# An antibody Fv against D-alanyl-D-alanine carboxypeptidase

Here is our target, D-alanyl-D-alanine carboxypeptidase: MRQWDQRSLKNLQGIHPELRRVMDRALQDSPFPFIITEGLRTIERQRELVRIGASKTLNSRHLTGHAVDLVPFVDIDKDGKVESEEMYAWPLYHRLAPAIKAAAQSENVPIVWGGDWRFKDGPHWELSWKAYPA

And here is the antibody Fv we start from: VH: QVQLVQSGAEVKKPGASVKVSCKASGYTFTDNPIHWVRQAPGQGLEWMGYIDPESGGTKYNEKFKGKATMTSDTSASTAYMELSSLRSDDTAVYYCARFIMGIGGLDYWGQGTTVTVSS VL: DIVMTQSPSTLSASVGDRVTITCKASQSIDTQLAWYQQKPGKAPKLLISDASRLQSGVPSRFSGSGSGTEFTLTISSLQPDDFATYFCQQNYNAVFTFGQGTKLEIK

Backbone model:
Amino acid sequence: MRQWDQRSLKNLQGIHPELRRVMDRALQDSPFPFIITEGLRTIERQRELVRIGASKTLNSRHLTGHAVDLVPFVDIDKDGKVESEEMYAWPLYHRLAPAIKAAAQSENVPIVWGGDWRFKDGPHWELSWKAYPA
Amino acid sequence: QVQLVQSGAEVKKPGASVKVSCKASGYTFTDNPIHWVRQAPGQGLEWMGYIDPESGGTKYNEKFKGKATMTSDTSASTAYMELSSLRSDDTAVYYCARFIMGIGGLDYWGQGTTVTVSS
Amino acid sequence: DIVMTQSPSTLSASVGDRVTITCKASQSIDTQLAWYQQKPGKAPKLLISDASRLQSGVPSRFSGSGSGTEFTLTISSLQPDDFATYFCQQNYNAVFTFGQGTKLEIK
Repeated sequence: MRQWDQRSLKNLQGIHPELRRVMDRALQDSPFPFIITEGLRTIERQRELVRIGASKTLNSRHLTGHAVDLVPFVDIDKDGKVESEEMYAWPLYHRLAPAIKAAAQSENVPIVWGGDWRFKDGPHWELSWKAYPA
Repeated sequence: QVQLVQSGAEVKKPGASVKVSCKASGYTFTDNPIHWVRQAPGQGLEWMGYIDPESGGTKYNEKFKGKATMTSDTSASTAYMELSSLRSDDTAVYYCARFIMGIGGLDYWGQGTTVTVSS
Repeated sequence: DIVMTQSPSTLSASVGDRVTITCKASQSIDTQLAWYQQKPGKAPKLLISDASRLQSGVPSRFSGSGSGTEFTLTISSLQPDDFATYFCQQNYNAVFTFGQGTKLEIK
């Protein structure tokens, strides 16, 4: 049974309970492990991200715990000693996405993947605005 | 303002090593990986790898494994790249650059460090 | 590794011209492509990311298009400041690769 690492546990604090339920199931059911790199965000951090061009909006779902960022965390040494974040490997995000969507379907939680957007955000997952309007 | 300021030019003999520094300012150093890119004289750009200052994790282009070692010092907001067992074909300009996943590109670059390897 | 092939290698043009530079990937990279401009003695400058996303401060005469394996950078009306070398770069997989570059020269 896969467990969250300490960084993921920290970043899952304050996340919407239904989003947490999806992420817990997805960790078990996914083709490989992943870590949560960001969850709840302060308005001060959001303003900084807009200022530097890393975000386009002050209305981020991260502000209310309705979003997480996650990256693949894959064992690359074959001896099982060291895992590495694969933050840039789009083929791995495309392999995770069906599993995370299936976990959300199983939990009856409408979810949105940033990788489906026109300007893609592979790490980003958020609760549907339609189903969770605030 | 975001800046990446690299150490100065180096002239080395074959067999020596060199360590290039890249000091970041104007943003939280641990938020984004630092990538290293080389450009030999009159040549194109070649990606060498990155270091993630938050975790200390690295990824190398296979061509440079064993040749390049990437490290960082978070207290100094500085990334380093060391090249070992220098040969004349290691002569190049070496750049550091910041990558932002949400932008999808290397948005700020250091000024480059010229390393010349000659006998 | 994903090979990025640019064409042409060198392009001669006049101020006011519309120019197009092509970049081909050896496999699909979706839209995970960036364009850089480099002037002699200077670091590269990011112009476009995600195939078509114009970066802040880049003149609107620059545009990018494409998805999958074929991408273009277009300059709608060439200015004196645009004579430089242009590189495409994929960031689709863990090993980034650059095209070989296109040198844009004044005619």

Every structure and binding effect we discuss is computed, with nothing measured. Residues are numbered sequentially along each chain, without an antibody numbering scheme.

Let's look at the site. Target Tyr88 lies against heavy-chain His35, Tyr50, Phe99 and Met101 and light-chain Phe96. Nearby, light-chain Tyr92 meets target Trp90 and Pro91, while light-chain Asp50 reaches a target loop carrying Phe119 and Lys120. The heavy chain also forms salt bridges with target Arg7, Arg45 and Glu86.

## The target's arginines and the Trp90 helix

We begin with heavy-chain E54R, in CDR-H2, and predicted affinity rises. The glutamate forms a salt bridge with target Arg7. Its replacement still rests against Arg7, now pairing like charges, and light-chain Asp30 loses its hydrogen bond to target His94. These contacts do not explain the gain, but the mutant becomes our running best.

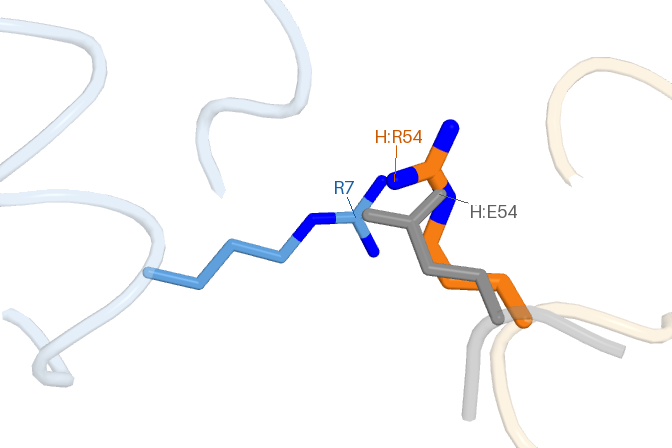
Heavy-chain E54R beside target Arg7, with the old side chain in gray, the new one in orange and the target in blue. Only one of the repeated predictions is pictured each time, with dashes for its possible hydrogen bonds; the discussion ignores those that don't recur across predictions.

Next come light-chain Q32N in CDR-L1 and Y92W and A94M in CDR-L3, which together give a predicted loss. The tryptophan keeps the tyrosine's contacts and adds target His94, and the methionine reaches target Glu86 and Ala89. The shorter asparagine, however, hydrogen-bonds to target Lys120 in place of Trp90. That exchange may be costly, though we cannot separate the three mutations.

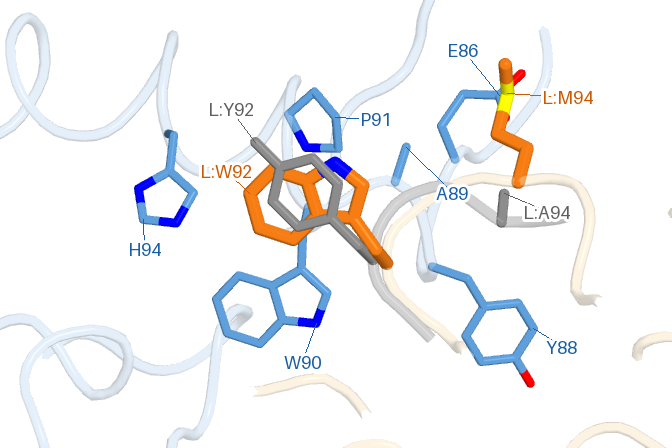
Light-chain Y92W and A94M with target Glu86, Ala89, Trp90, Pro91 and His94.

Heavy-chain D31N and I103M with light-chain D30L come out behind in the prediction. In CDR-H1, the salt bridge to target Arg45 becomes a hydrogen bond from a neutral amide. In CDR-H3, the methionine touches target Phe119 where isoleucine touches Gly53, while the light-chain leucine only grazes target His94. Losing the charge pair is one plausible cause, and we keep the running best.

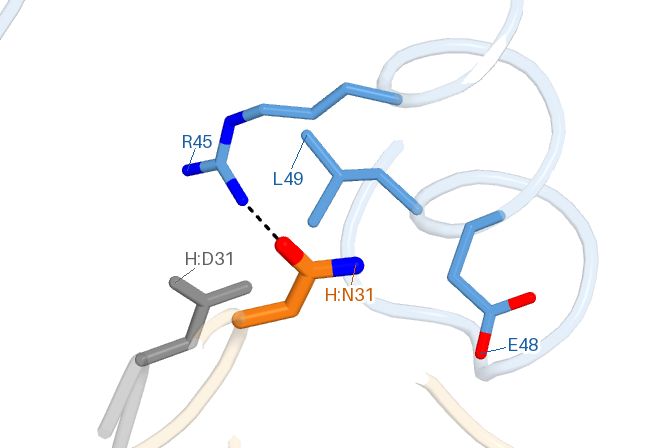
Heavy-chain D31N with target Arg45, Glu48 and Leu49.

## The loops around target Ala54 and Asp121

Now take heavy-chain P53S and G102R with light-chain N93D: a predicted gain. Where glycine in CDR-H3 hardly reaches the target, arginine hydrogen-bonds to the backbone of target Ala54 and lies against Ser55 and Asp121. The other two positions make little or no contact, and heavy-chain His35 lets go of target Tyr88. Bridging two target loops may be what helps, although this mutant does not isolate it. All three mutations carry forward.

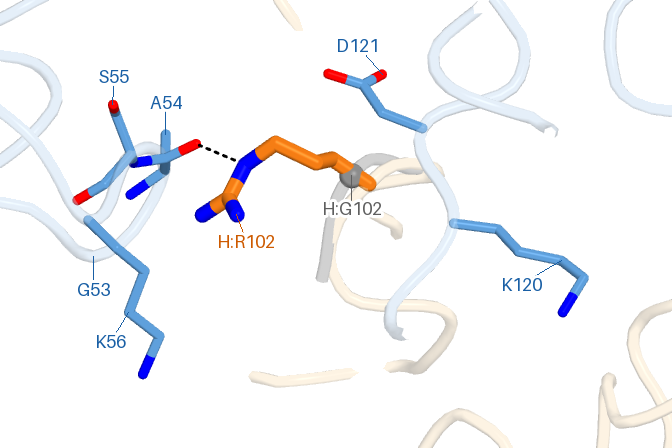
Heavy-chain G102R with target Ala54, Ser55, Lys120 and Asp121.

With heavy-chain R102K and light-chain Q32R, predicted affinity falls sharply. The lysine forms a salt bridge with target Asp121, but gives up the Ala54 backbone bond and approaches the positive target Arg41. The light-chain arginine stays against target Trp90 without glutamine's hydrogen bond, and heavy-chain contacts with target Ile52 disappear. Either mutation could be responsible.

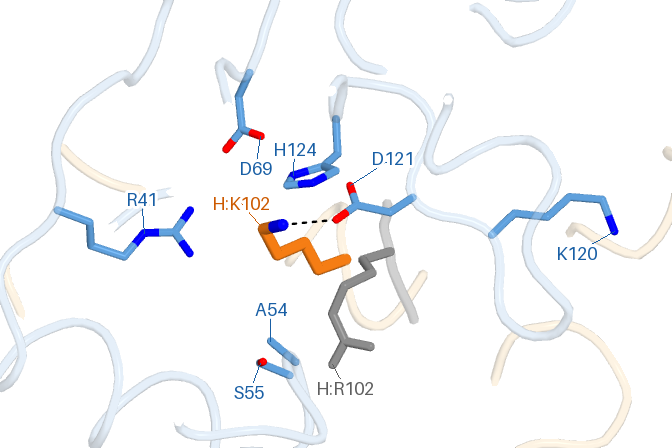
Heavy-chain R102K with target Arg41, Ala54, Ser55 and Asp121.

Heavy-chain R102L alone is predicted to impair binding. Leucine nestles against target Ala54, Ser55, Lys56 and Phe119, but the backbone hydrogen bond and the contact with target Asp121 are gone. We can infer that this spot prefers arginine's long, charged hydrogen-bond donor to hydrophobic packing alone, so the arginine stays.

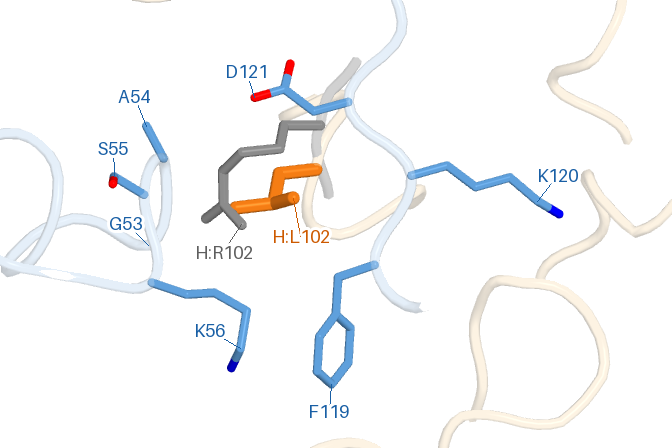
Heavy-chain R102L with target Ala54, Ser55, Lys56, Phe119 and Asp121.

Combining heavy-chain Y27P and G57L with light-chain D50R gives a large predicted loss. The proline meets target Glu48 where tyrosine meets Ile52, and the leucine adds contact with target Phe73 and Glu85. In CDR-L2, the arginine keeps the bond to the backbone of target Lys120 but leaves Phe119, and light-chain Thr31 loses its own bond to Lys120. Positive charge near that lysine may be unwelcome, or proline may distort CDR-H1.

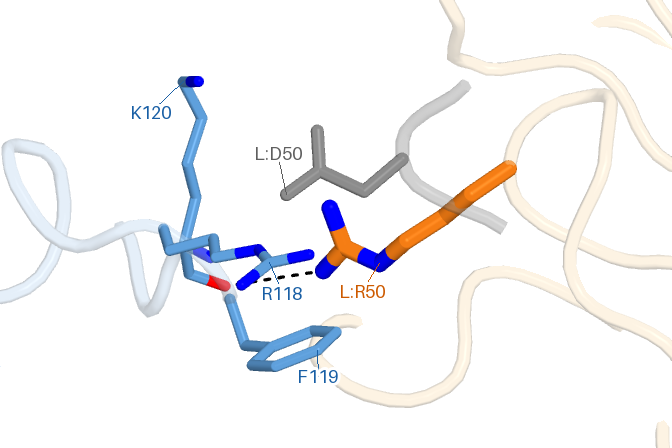
Light-chain D50R with target Arg118, Phe119 and Lys120.

## The stretch from target Ser84 to Tyr93

Heavy-chain D52N, in CDR-H2, leaves predicted affinity about level. The aspartate only brushes the target, whereas asparagine hydrogen-bonds to target Glu85, and the heavy chain gains packing on target Met87 and Tyr88. Removing an acid beside another acid is sensible chemistry, yet it brings no clear benefit here, and the running best stands.

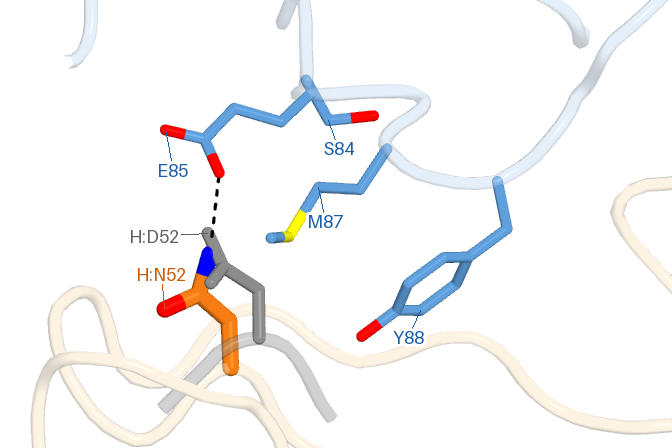
Heavy-chain D52N with target Ser84, Glu85, Met87 and Tyr88.

The mutant with heavy-chain D31W, G57Y and M101W comes out far behind in the prediction. The tyrosine adds hydrogen bonds to target Ser84 and Glu85. The CDR-H3 tryptophan keeps methionine's partners, target Tyr88, Trp90, Tyr93 and Pro123, and adds others. But the salt bridge to target Arg45 goes, as does the bond from heavy-chain Arg98 to target Ile52. Those losses, or crowding by the rings, may outweigh the added contact.

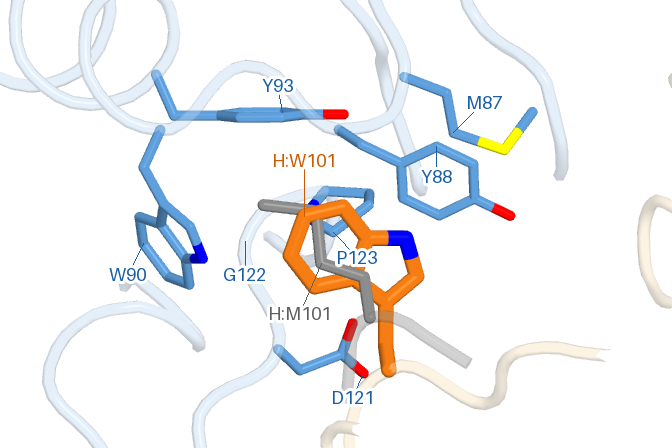
Heavy-chain M101W with target Met87, Tyr88, Trp90, Tyr93 and Pro123.

Light-chain Y92P is predicted to impair binding severely. The tyrosine lies against target Trp90 and Pro91, and its backbone hydrogen-bonds to that of Trp90. Proline lacks both the aromatic ring and a backbone NH, which could undo this arrangement. The mutant cannot be placed reliably on the target, though, so its contacts are unknown.

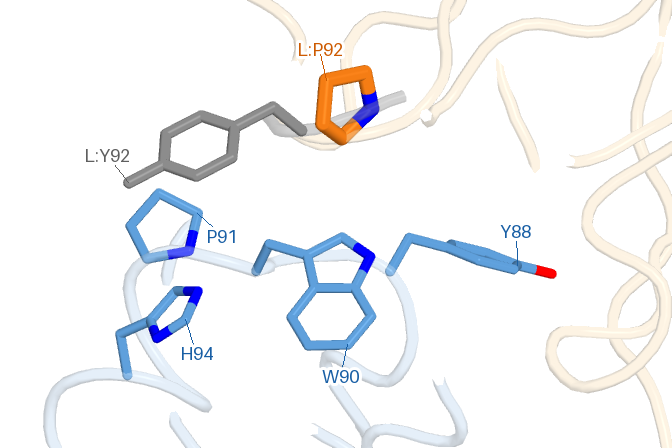
Light-chain Y92P with target Tyr88, Trp90, Pro91 and His94.

## Across the heavy-chain loops

Heavy-chain R54E and R102G restore two starting residues, and predicted affinity falls steeply. The salt bridge to target Arg7 returns, while glycine gives up the hold on target Ala54 and Ser55 and scarcely reaches Asp121. Heavy-chain Ser53 and light-chain Asp93 are still present, so the arginines appear to matter, at least as a pair.

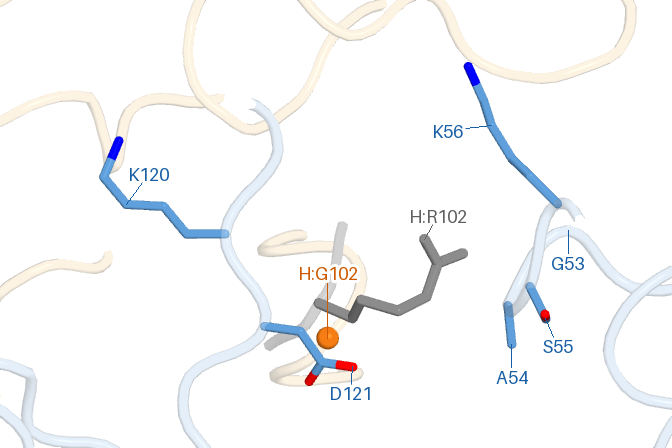
Heavy-chain R102G with target Ala54, Ser55, Lys120 and Asp121.

Heavy-chain N32D, in CDR-H1, makes no appreciable difference to the prediction. Neither side chain holds a lasting contact with the target, although heavy-chain Tyr27 slips off target Ile52. We stay with the running best.

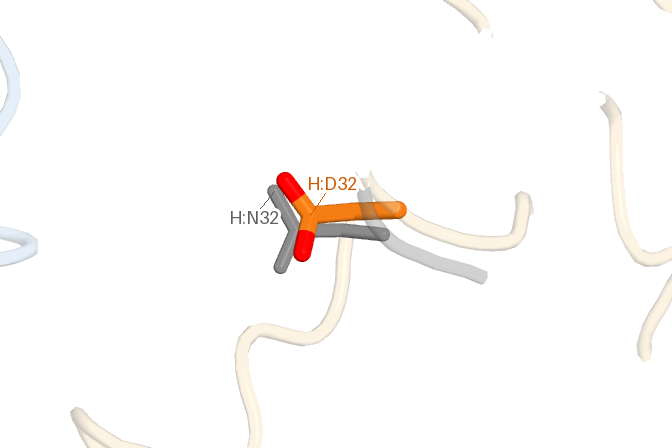
Heavy-chain N32D, with no target residue near enough to draw.

Put heavy-chain N32D and D52N together, and the mutant comes out ahead in the prediction. The new aspartate still has no steady partner, and the asparagine only skims target Glu83, Glu85 and Met87. Elsewhere, heavy-chain Pro33 regains target Met87, and heavy-chain His35 recovers its packing and hydrogen bond with target Tyr88. Each mutation is neutral alone, so perhaps they settle the loops jointly. Both join the running best.

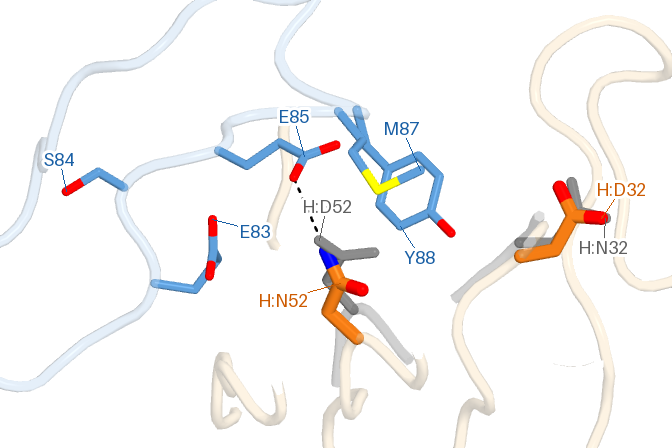
Heavy-chain D52N and N32D with target Glu83, Glu85, Met87 and Tyr88.

Heavy-chain M101F with light-chain Q32R brings a large predicted loss. Phenylalanine keeps methionine's partners and adds target Met87, and the arginine touches target Trp90 as glutamine does. Meanwhile, heavy-chain His35 loses its bond to target Tyr88, and heavy-chain Val2 and Tyr27 leave target Ile52. A rigid ring may fit less well than flexible methionine, but light-chain Q32R also features in an earlier large loss.

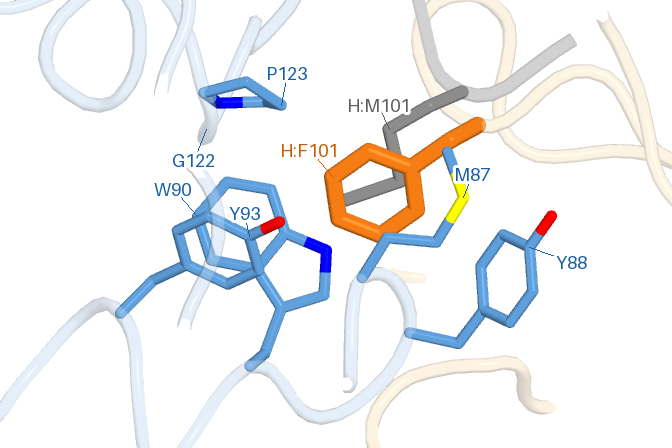
Heavy-chain M101F with target Met87, Tyr88, Trp90, Tyr93 and Pro123.

With heavy-chain R54Y, predicted affinity falls. Tyrosine stays against target Arg7 and removes the like-charge pairing, but loses a salt bridge that the arginine makes to target Glu85 in this running best. Attraction to that acidic loop could explain why arginine outdoes both tyrosine and glutamate, although the bridge is not seen when arginine first arrives.

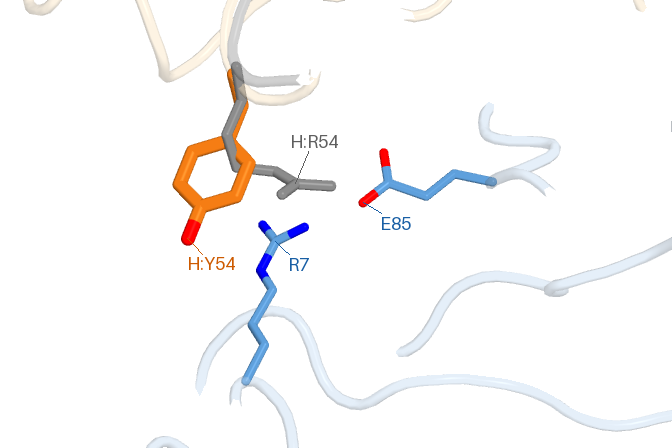
Heavy-chain R54Y with target Arg7 and Glu85.

## The interface as a whole

The best design overall carries heavy-chain N32D, D52N, P53S, E54R and G102R, plus light-chain N93D. It comes out far ahead of the start in the prediction, and its interface is modelled with confidence.

Here is its sequence: VH: QVQLVQSGAEVKKPGASVKVSCKASGYTFTDDPIHWVRQAPGQGLEWMGYINSRSGGTKYNEKFKGKATMTSDTSASTAYMELSSLRSDDTAVYYCARFIMRIGGLDYWGQGTTVTVSS VL: DIVMTQSPSTLSASVGDRVTITCKASQSIDTQLAWYQQKPGKAPKLLISDASRLQSGVPSRFSGSGSGTEFTLTISSLQPDDFATYFCQQNYDAVFTFGQGTKLEIK

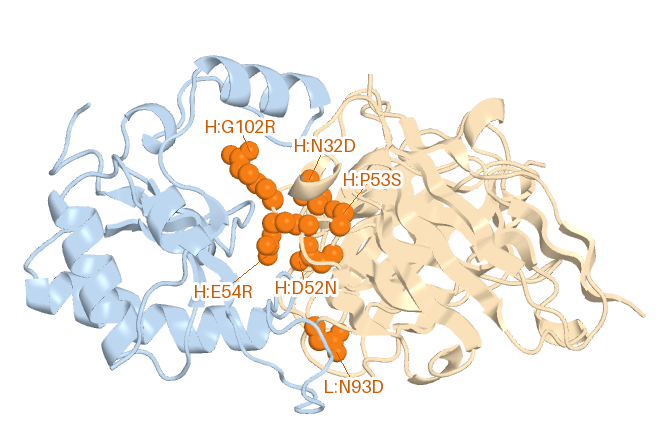
The final complex, with the target in pale blue, the binder in pale orange and side chains that differ from the start as orange spheres.

So what does this target want? The predictions favor keeping the packing around its Tyr88 and Trp90: rings at heavy-chain His35, Tyr50 and Phe99 and light-chain Phe96, flexible heavy-chain Met101, and light-chain Tyr92 with its backbone hydrogen bond. Around that core, they favor heavy-chain Arg102 reaching target Asp121, heavy-chain Arg54 near target Glu85, and heavy-chain Asp32 and Asn52 as a pair. The acids at heavy-chain Asp31 and light-chain Asp50, facing target Arg45 and Lys120, also look worth keeping, though neither is tested alone.

The predictions argue against proline at light-chain 92, leucine at heavy-chain 102, and glutamate or tyrosine at heavy-chain 54. With less certainty, because the evidence comes from combined mutations, they also disfavor aromatic rings at heavy-chain 101 and arginine at light-chain 32 or 50. On this surface, a bulkier side chain that touches more of the target is no guarantee of a predicted gain.